# Nanobody mutants against a Helicobacter outer membrane protein

Target, an outer membrane protein from Helicobacter: MRISYKILPTSLLYFFIYIESSFAARPFNTDDANIVGKNQCQLETWIEAHKYQSSEIWALPSCNFFWDIEISLGGMMGLKTNSLQFQVKKLFVDTSKKGWGIGATIGNTYNYLDIKEHSNDIYFYIPATIELLDARFIWHINVGYNIQSFRDSIWTLGIGMEVALMSNNMYIVGEVYYVRFDPVIYQIGLRTWLIKDILQLDSTYGNNFYGKNHFVSLGFRILTEKLL

Starting nanobody, numbered sequentially rather than by an antibody scheme: QVQLQESGGGLVQAGGSLRLSCAASGSLSDYKIAGWYRQAPGKQRELVAAILLNGKAEYANSVKGRFTISRDNAANTVYLQMNSLKPEDTAVYYCNVFNPPGRFRQYDYWGQGTQVTVSS

Computed backbone of the complex, before any changes:
């Protein structure tokens, strides 16, 4: 049946396009309301180069094997500290199914300091995502809460946006992110698939609103096929 | 964003003492770690001493027993008392405060530095 054959490839392209709209990858701080697919893993790895502050290298592998829970275990290497990060993320509403989503994340960053000491940060946040105009505009909002080993708990807030360029292979991305005690920061950048559905590249510029801490970042996101 | 200003550097004879101060423009208690680093000409910047918010301090082996770090969170100031100074202690001394990373990146902050010169 020639007609059935032609219709089938078109339908597969629509399904792939929706799956590919999950984008709140590092180096952005604002997260999306998506998780990796069932029996799939991803790796996010990025560097940040700061003019007036220490630079960092991050890697965060994540998998979803059971209970539709994304589990991440990764870390960071920097001048002053090396870190291990553990994170669990679950969706209440899946963005990929409804064009909007909301979830919850809990995690821990354990730091090994250059002074041979350790520190802890336990964090929670609620990511929410809205896809507009057939995923041409994507908005993310994070509201978070940190429990730090040395002081009172603090609130965090993030707002991110992605604008699809030609064929949903390239995106202009931006965020504004707030953590108490730090200046409000922004990042803007480009996100592109180097290998469609497998390898994504982000390049960003960021600063605070006082203009005194320029940085650039480069990041890769690598997705697996289903492993089971 | 906190700004840090070092003071108290200068020229001193070997065996002498200096006290460095680092004044923060904001609340020092917002930062878990405050510290002093130094950089001699042609050398990499190295840790001298660091102090946690709870008062626990750590020192480089080369200065242990001679230097004392303290923080006064009410005065928003970090101090480095340097005794029994040696010519090898000659460097620019930098103040630093930071919080280790959590879920998201956190930034460290540096002062502009103060010169310490120890003559033979």
């Amino acid at each position: 049946m020639r007609i059935s054959y032609k219709i089938l490839p078109t339908s597969l392209l629509y399904f792939f396009i929706y799956i590919e709209s999950s984008f709140a990858a590092r180096p952005f701080n604002t997260d999306d309301a998506n998780i990796v697919g069932k029996n799939q893993c991803q790796l996010e790895t990025w560097i940040e180069a700061h003019k007036y502050q220490s630079s960092e290298i991050w890697a965060l592998p994540s998998c979803n094997f059971f209970w539709d829970i994304e589990i991440s275990l990764g870390g960071m290497m920097g001048l002053k500290t090396n870190s291990l990060q553990f994170q669990v993320k679950k969706l209440f509403v899946d963005t990929s199914k409804k064009g909007w989503g909301i979830g919850a994340t809990i995690g821990n960053t354990y730091n090994y300091l250059d002074i041979k000491e350790h520190s802890n940060d336990i964090y929670f946040y609620i990511p929410a995502t809205i896809e507009l105009l057939d995923a041409r505009f994507i908005w993310h909002i994070n509201v978070g809460y940190n429990i730090q080993s040395f002081r009172d708990s603090i609130w965090t807030l993030g707002i991110g946006m992605e604008v699809a360029l030609m064929s949903n292979n390239m995106y202009i991305v931006g965020e504004v992110y707030y953590v108490r005690f730090d200046p409000v920061i922004y990042q803007i950048g480009l996100r592109t698939w180097l290998i469609k559905d497998i390898l994504q590249l982000d390049s960003t510029y960021g600063n605070n609103f006082y203009g005194k801490n320029h940085f650039v970042s480069l990041g890769f996101r690598i997705l697996t096929e289903k492993l089971l | 964003q906190v700004q840090l200003q070092e003071s108290g550097g200068g020229l001193v004879q070997a065996g002498g003492s200096l006290r460095l101060s680092c004044a923060a423009s904001g609340s020092l208690s917002d930062y878990k770690i405050a510290g002093w680093y130094r950089q001699a000409p042609g050398k990499q910047r190295e840790l001298v001493a660091a102090i946690l918010l709870n008062g626990k301090a750590e020192y480089a082996n080369s200065v242990k027993g001679r230097f004392t770090i303290s923080r006064d969170n009410a005065a928003n100031t970090v101090y480095l008392q340097m005794n029994s100074l040696k010519p090898e202690d000659t460097a620019v001394y930098y103040c630093n405060v930071f919080n280790p990373p959590g879920r998201f990146r956190q930034y460290d902050y540096w002062g502009q530095g103060t010169q310490v010169t120890v003559s033979s």

All structures and effects described here are structural-model predictions, plausible but unverified by experiment.

## p.Pro101Ala

The starting design served as the first template. Its CDR3 residue Pro101 rested against target Trp58, Met76 and Thr81, with a backbone hydrogen bond to Asn111. With alanine swapped in, the nanobody ended up a weaker predicted binder. The mutant could not be placed reliably; it probably missed the ring's nonpolar surface, its rigidity, or both.

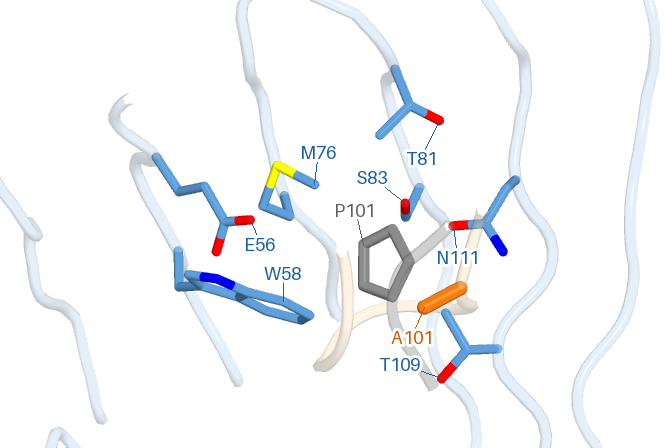
p.Pro101Ala laid onto the template's pose near target Trp58, Met76 and Asn111, with the old side chain gray, the new one orange and target residues blue. Only one of the repeated predictions is pictured each time, with dashes for its possible hydrogen bonds; the text goes by what most predictions agree on, which may be fewer bonds.

## p.Tyr31Phe

Tyr31 in CDR1 only grazed target Phe181. Seemingly, the mutant's predicted affinity was lower than the template's. No dependable pose emerged, and so marginal a contact did not explain why the hydroxyl should matter.

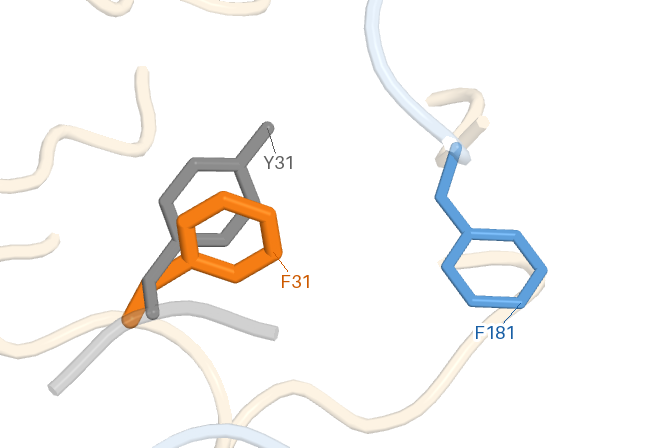
p.Tyr31Phe beside target Phe181.

## p.Arg103Lys/p.Phe104Val

In CDR3, Arg103 lay against target Tyr123 and Tyr125 and hydrogen-bonded to the Asn29 backbone, while Phe104 touched target Asn29 and Tyr177. Predicted affinity stayed about level. Both replacements preserved those contacts, and Lys103 added a backbone hydrogen bond to target Gln85, so the smaller side chains apparently did equivalent work. The template was retained.

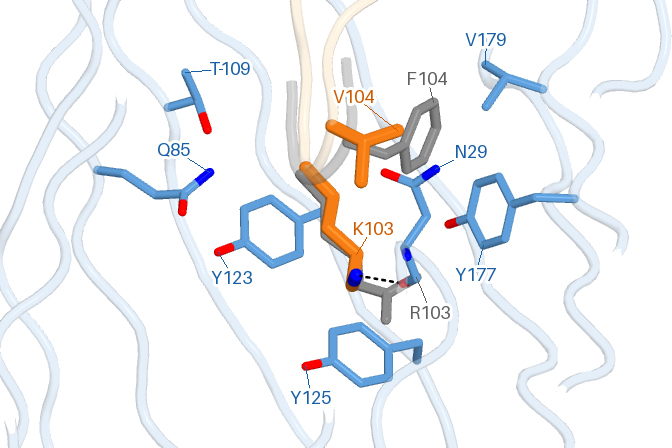
p.Arg103Lys/p.Phe104Val near target Asn29, Tyr123, Tyr125 and Tyr177.

## p.Pro101Asp/p.Phe104Asn

Binder Pro101 sat on target Trp58 and Met76, and binder Phe104 on target Asn29 and Tyr177. The takeaway was that modelled binding deteriorated. The pose became uncertain. Polar groups probably suited these largely nonpolar contacts poorly, though neither mutation could be blamed alone.

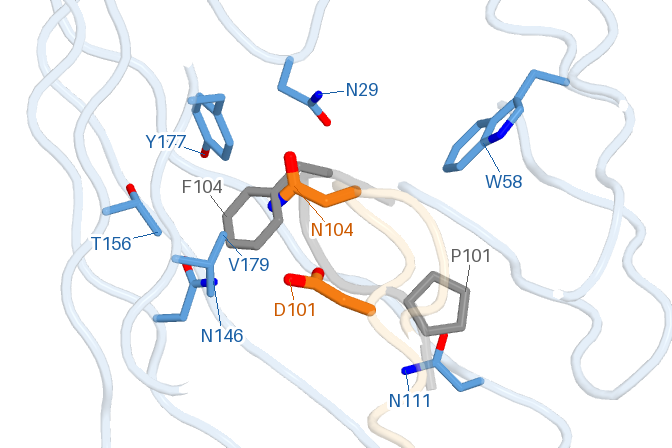
p.Pro101Asp/p.Phe104Asn near target Trp58, Asn111 and Tyr177.

## p.Ile33Asp

Ile33 in CDR1 made a hydrophobic contact with target Leu113. Swapping in aspartate left a far weaker predicted binder, with no trustworthy placement. A carboxylate pressed against leucine would likely lose its water without gaining a polar partner.

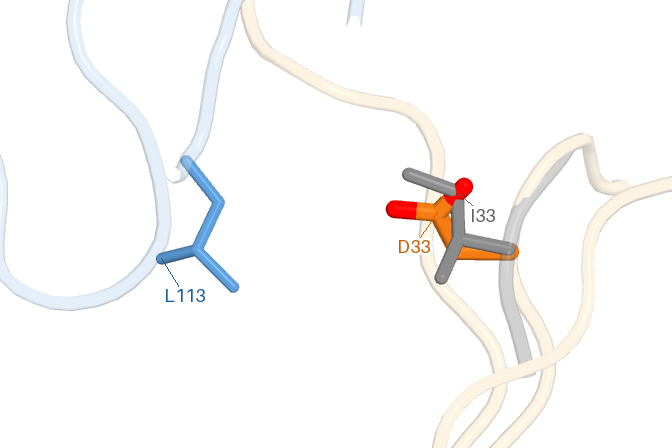
p.Ile33Asp beside target Leu113.

## p.Pro100Tyr

Pro100 in CDR3 nestled against target Asn111, Leu113 and Ser119. The mutant's computed affinity appeared lower than the template's. Its position was unresolved; tyrosine may have been too bulky, or the loop may have needed proline's constraint.

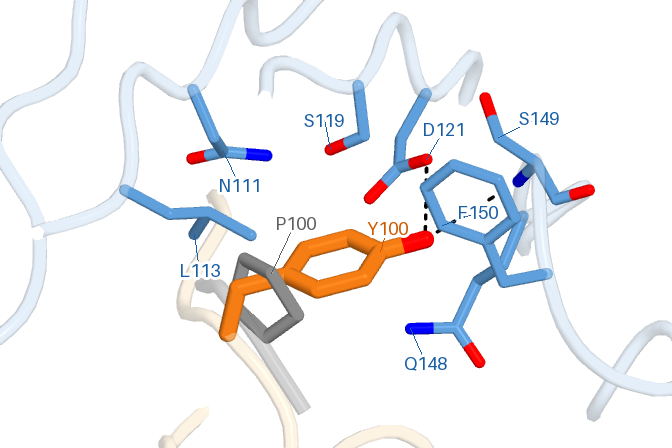
p.Pro100Tyr near target Asn111, Leu113 and Ser119.

## p.Glu58Gly/p.Arg103Tyr

Glu58 in CDR2 touched target Ile115 and lay near the similarly charged Glu117. Binder Arg103 contacted target Tyr123, Tyr125 and the Asn29 backbone. Predicted affinity rose sharply, and this mutant became the template.

Tyr103 kept both target tyrosines, reached Gly144, Asn146 and Thr156, and hydrogen-bonded to Thr156 and the Tyr145 backbone. Gly58 scarcely met target Ile115, but the acidic pairing was gone. Broader aromatic packing and relief of repulsion were both plausible causes, and they were not separated.

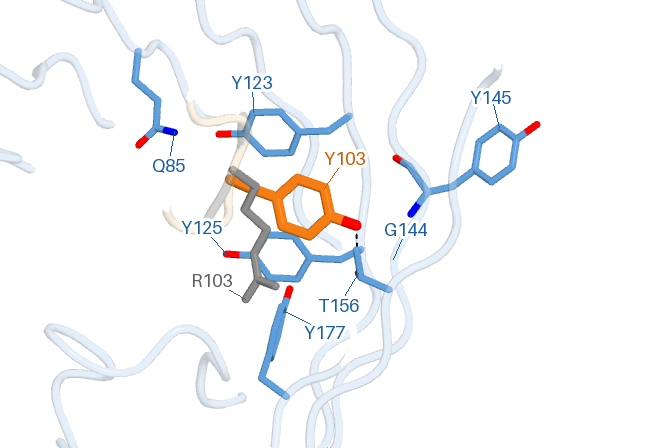
p.Arg103Tyr among target Tyr123, Tyr125, Tyr145 and Thr156.

## p.Ile33Pro/p.Tyr103Trp

Binder Ile33 touched target Leu113, and binder Tyr103 lay across the target strands from Tyr123 to Thr156. Here the takeaway was a severe deterioration in predicted binding, and no credible pose remained. Proline may have distorted the end of CDR1, or tryptophan may have overfilled its site.

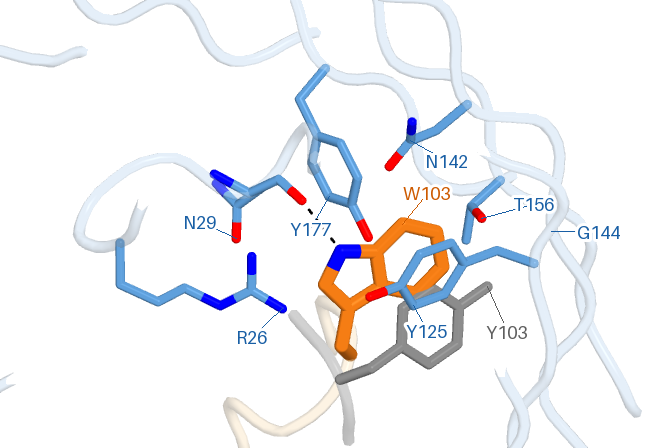
p.Tyr103Trp near target Tyr125, Asn142, Thr156 and Tyr177.

## p.Phe98Tyr/p.Tyr107Thr

In CDR3, Phe98 leaned on target Lys80 and Tyr107 on target Ile185. With both swaps, the nanobody ended up a stronger predicted binder and became the template. Tyr98 still met Lys80, Thr107 only brushed target Asp182, and binder Pro101 gained packing with target Asn111. Binder Tyr103 lost target Gly144 and Tyr145. These shifts offered no clear explanation, and neither mutation was tested alone.

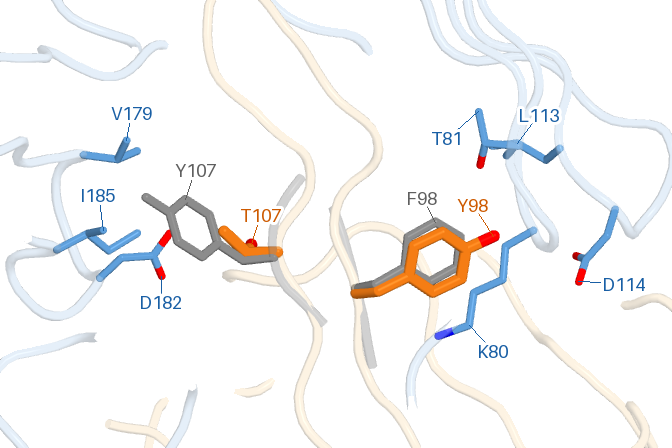
p.Phe98Tyr/p.Tyr107Thr near target Lys80, Thr81, Asp182 and Ile185.

## p.Asn99Lys

Asn99 in CDR3 hydrogen-bonded to target Arg151. Compared with the template's, the mutant's predicted affinity seemed lower. Lys99 reached target Ile154 and formed a salt bridge with Asp182, but binder Asp30 and Lys32 lost their contacts with target Arg151. The added positive charge may have pushed that arginine away, costing more than the salt bridge supplied.

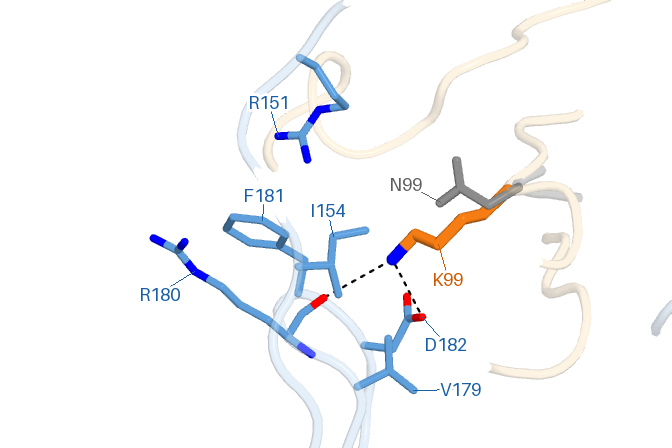
p.Asn99Lys near target Arg151, Ile154 and Asp182.

## p.Tyr103Phe

In this template, binder Tyr103 touched target Tyr123, Tyr125 and Tyr177 and hydrogen-bonded to Asn142 and the Asn29 backbone. Computed affinity stayed essentially level. Phe103 lost the hydrogen bonds but lay against target Tyr123, Tyr125 and Thr156, suggesting that the ring mattered more than the hydroxyl. Tyrosine was kept.

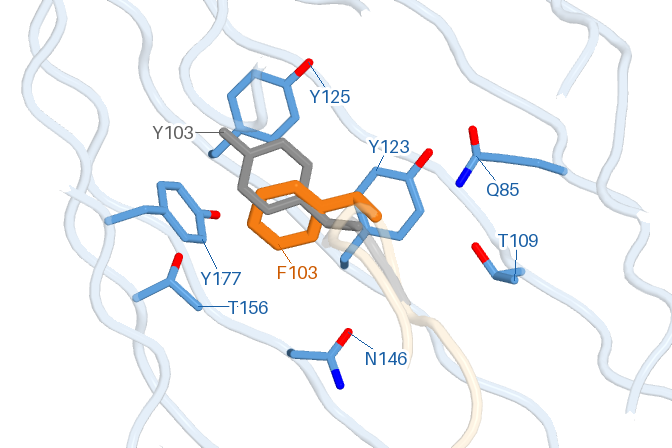
p.Tyr103Phe among target Tyr123, Tyr125 and Thr156.

## p.Asp30Leu

Asp30 in CDR1 touched target Phe181 and made a backbone hydrogen bond to Arg151. The upshot was that predicted binding improved, and the mutant became the template. Leu30 kept both contacts, and its hydrophobic side chain probably suited the phenylalanine better than a carboxylate had. Binder Lys32 also gained target Phe150, while binder Asn99 lost its bond to target Arg151.

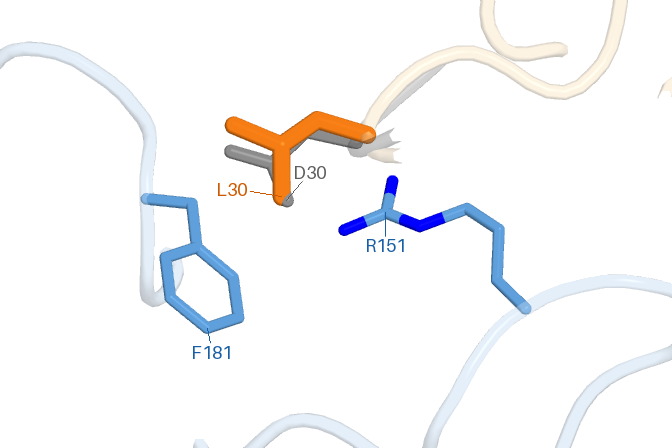
p.Asp30Leu beside target Arg151 and Phe181.

## p.Ser29Arg/p.Asn54Pro

Ser29 in CDR1 lay at the fringe of target Arg151, and Asn54 in CDR2 rested on target Phe150. With both swapped, the nanobody was expected to bind much like the template, which was retained. Arg29 remained peripheral and Pro54 still met Phe150, so both positions appeared tolerant.

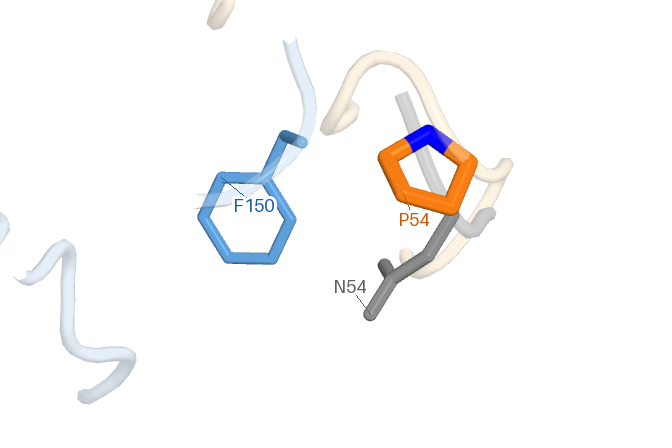
p.Asn54Pro beside target Phe150.

## p.Pro101Ser/p.Tyr103Arg

Binder Pro101 lay on target Trp58 and Met76. Binder Tyr103 touched target Tyr123, Tyr125, Gly144, Asn146 and Thr156. The mutant's predicted affinity was seemingly far below the template's. Ser101 kept the backbone bond to target Asn111 but lost the nonpolar packing. Arg103 retained both target tyrosines and found hydrogen bonds to Asn29 and Tyr177, yet no longer reached Gly144, Asn146 or Thr156. Reduced packing at either position could have contributed.

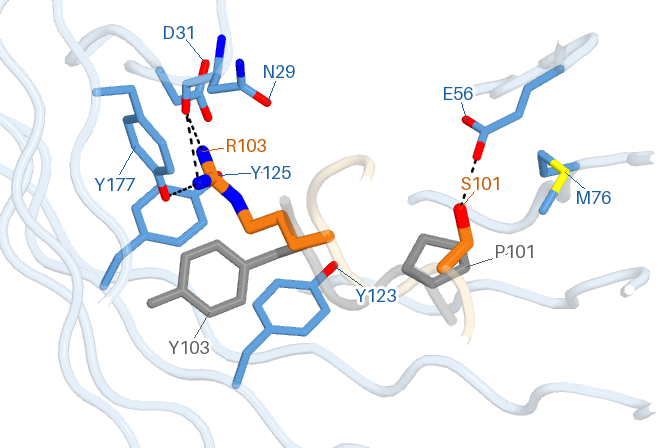
p.Pro101Ser/p.Tyr103Arg near target Asn29, Met76, Tyr123 and Tyr125.

## p.Thr107Gln

Binder Thr107 now hydrogen-bonded to target Asp182. Modelled affinity remained about level. Gln107 kept that bond and added some packing on Asp182, suggesting that either neutral polar side chain sufficed. Threonine stayed.

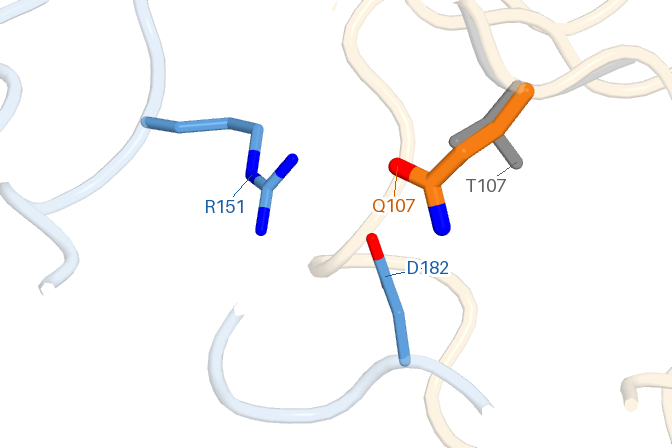
p.Thr107Gln near target Arg151 and Asp182.

## p.Gly58Tyr/p.Pro100Leu

Binder Gly58 skimmed target Ile115, and binder Pro100 sat against target Asn111 and Leu113. The takeaway was that predicted binding deteriorated greatly. Tyr58 gained packing on target Ile115 and Glu117 and a hydrogen bond to Glu117, but Leu100 lost Asn111, and binder Lys32 and Leu53 lost target Arg151 and Phe150, respectively. Removing the proline was a likely cause, given p.Pro100Tyr, although Tyr58 could not be excluded.

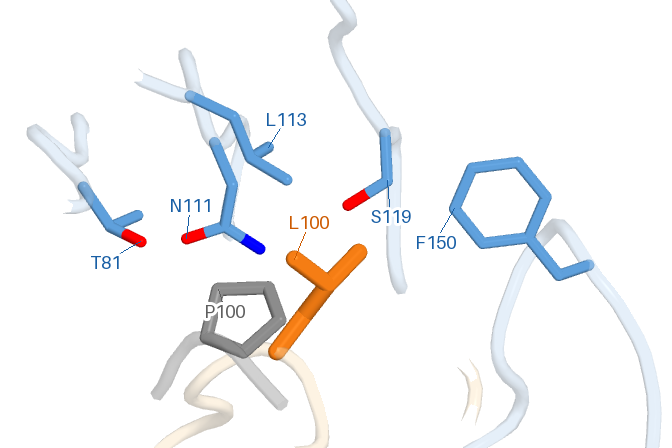
p.Pro100Leu near target Asn111, Leu113 and Ser119.

## Final design

The best design carried p.Asp30Leu/p.Glu58Gly/p.Phe98Tyr/p.Arg103Tyr/p.Tyr107Thr. It was predicted to bind far better than the starting nanobody, with a confidently modelled interface.

Final sequence: QVQLQESGGGLVQAGGSLRLSCAASGSLSLYKIAGWYRQAPGKQRELVAAILLNGKAGYANSVKGRFTISRDNAANTVYLQMNSLKPEDTAVYYCNVYNPPGYFRQTDYWGQGTQVTVSS

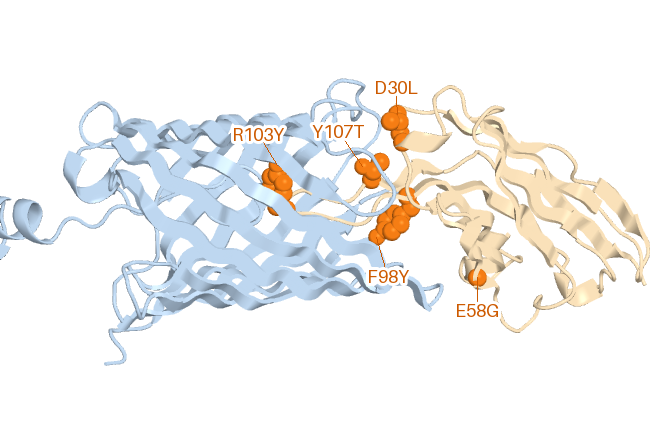
The final complex, with the target pale blue, the binder pale orange and side chains that differ from the start as orange spheres.

## What the predictions favored

CDR3 carried much of the interface. The predictions favored proline at binder position 100, against target Asn111 and Leu113, and at 101, against target Trp58 and Met76; every mutant lacking either fared worse. At binder 103, tyrosine or phenylalanine suited the surface around target Tyr123 and Tyr125. Binder 104 kept a nonpolar side chain near target Tyr177, and 107 accepted threonine or glutamine facing target Asp182. Binder Tyr98, beside target Lys80 and Thr81, arrived together with Thr107, so its own contribution remained unknown. Binder Arg105 and Asp108 formed salt bridges with target Glu48 and Lys80, respectively, but were never varied.

Outside CDR3, the predictions favored hydrophobic side chains at binder 30 and 33, facing target Phe181 and Leu113, and retention of binder Tyr31. Glycine at binder 58 removed an acid near target Glu117, a possible benefit that was never isolated. They argued against acids on nonpolar patches, lysine at binder 99 near target Arg151, and giving up the CDR3 prolines, even in mutants that gained new polar contacts.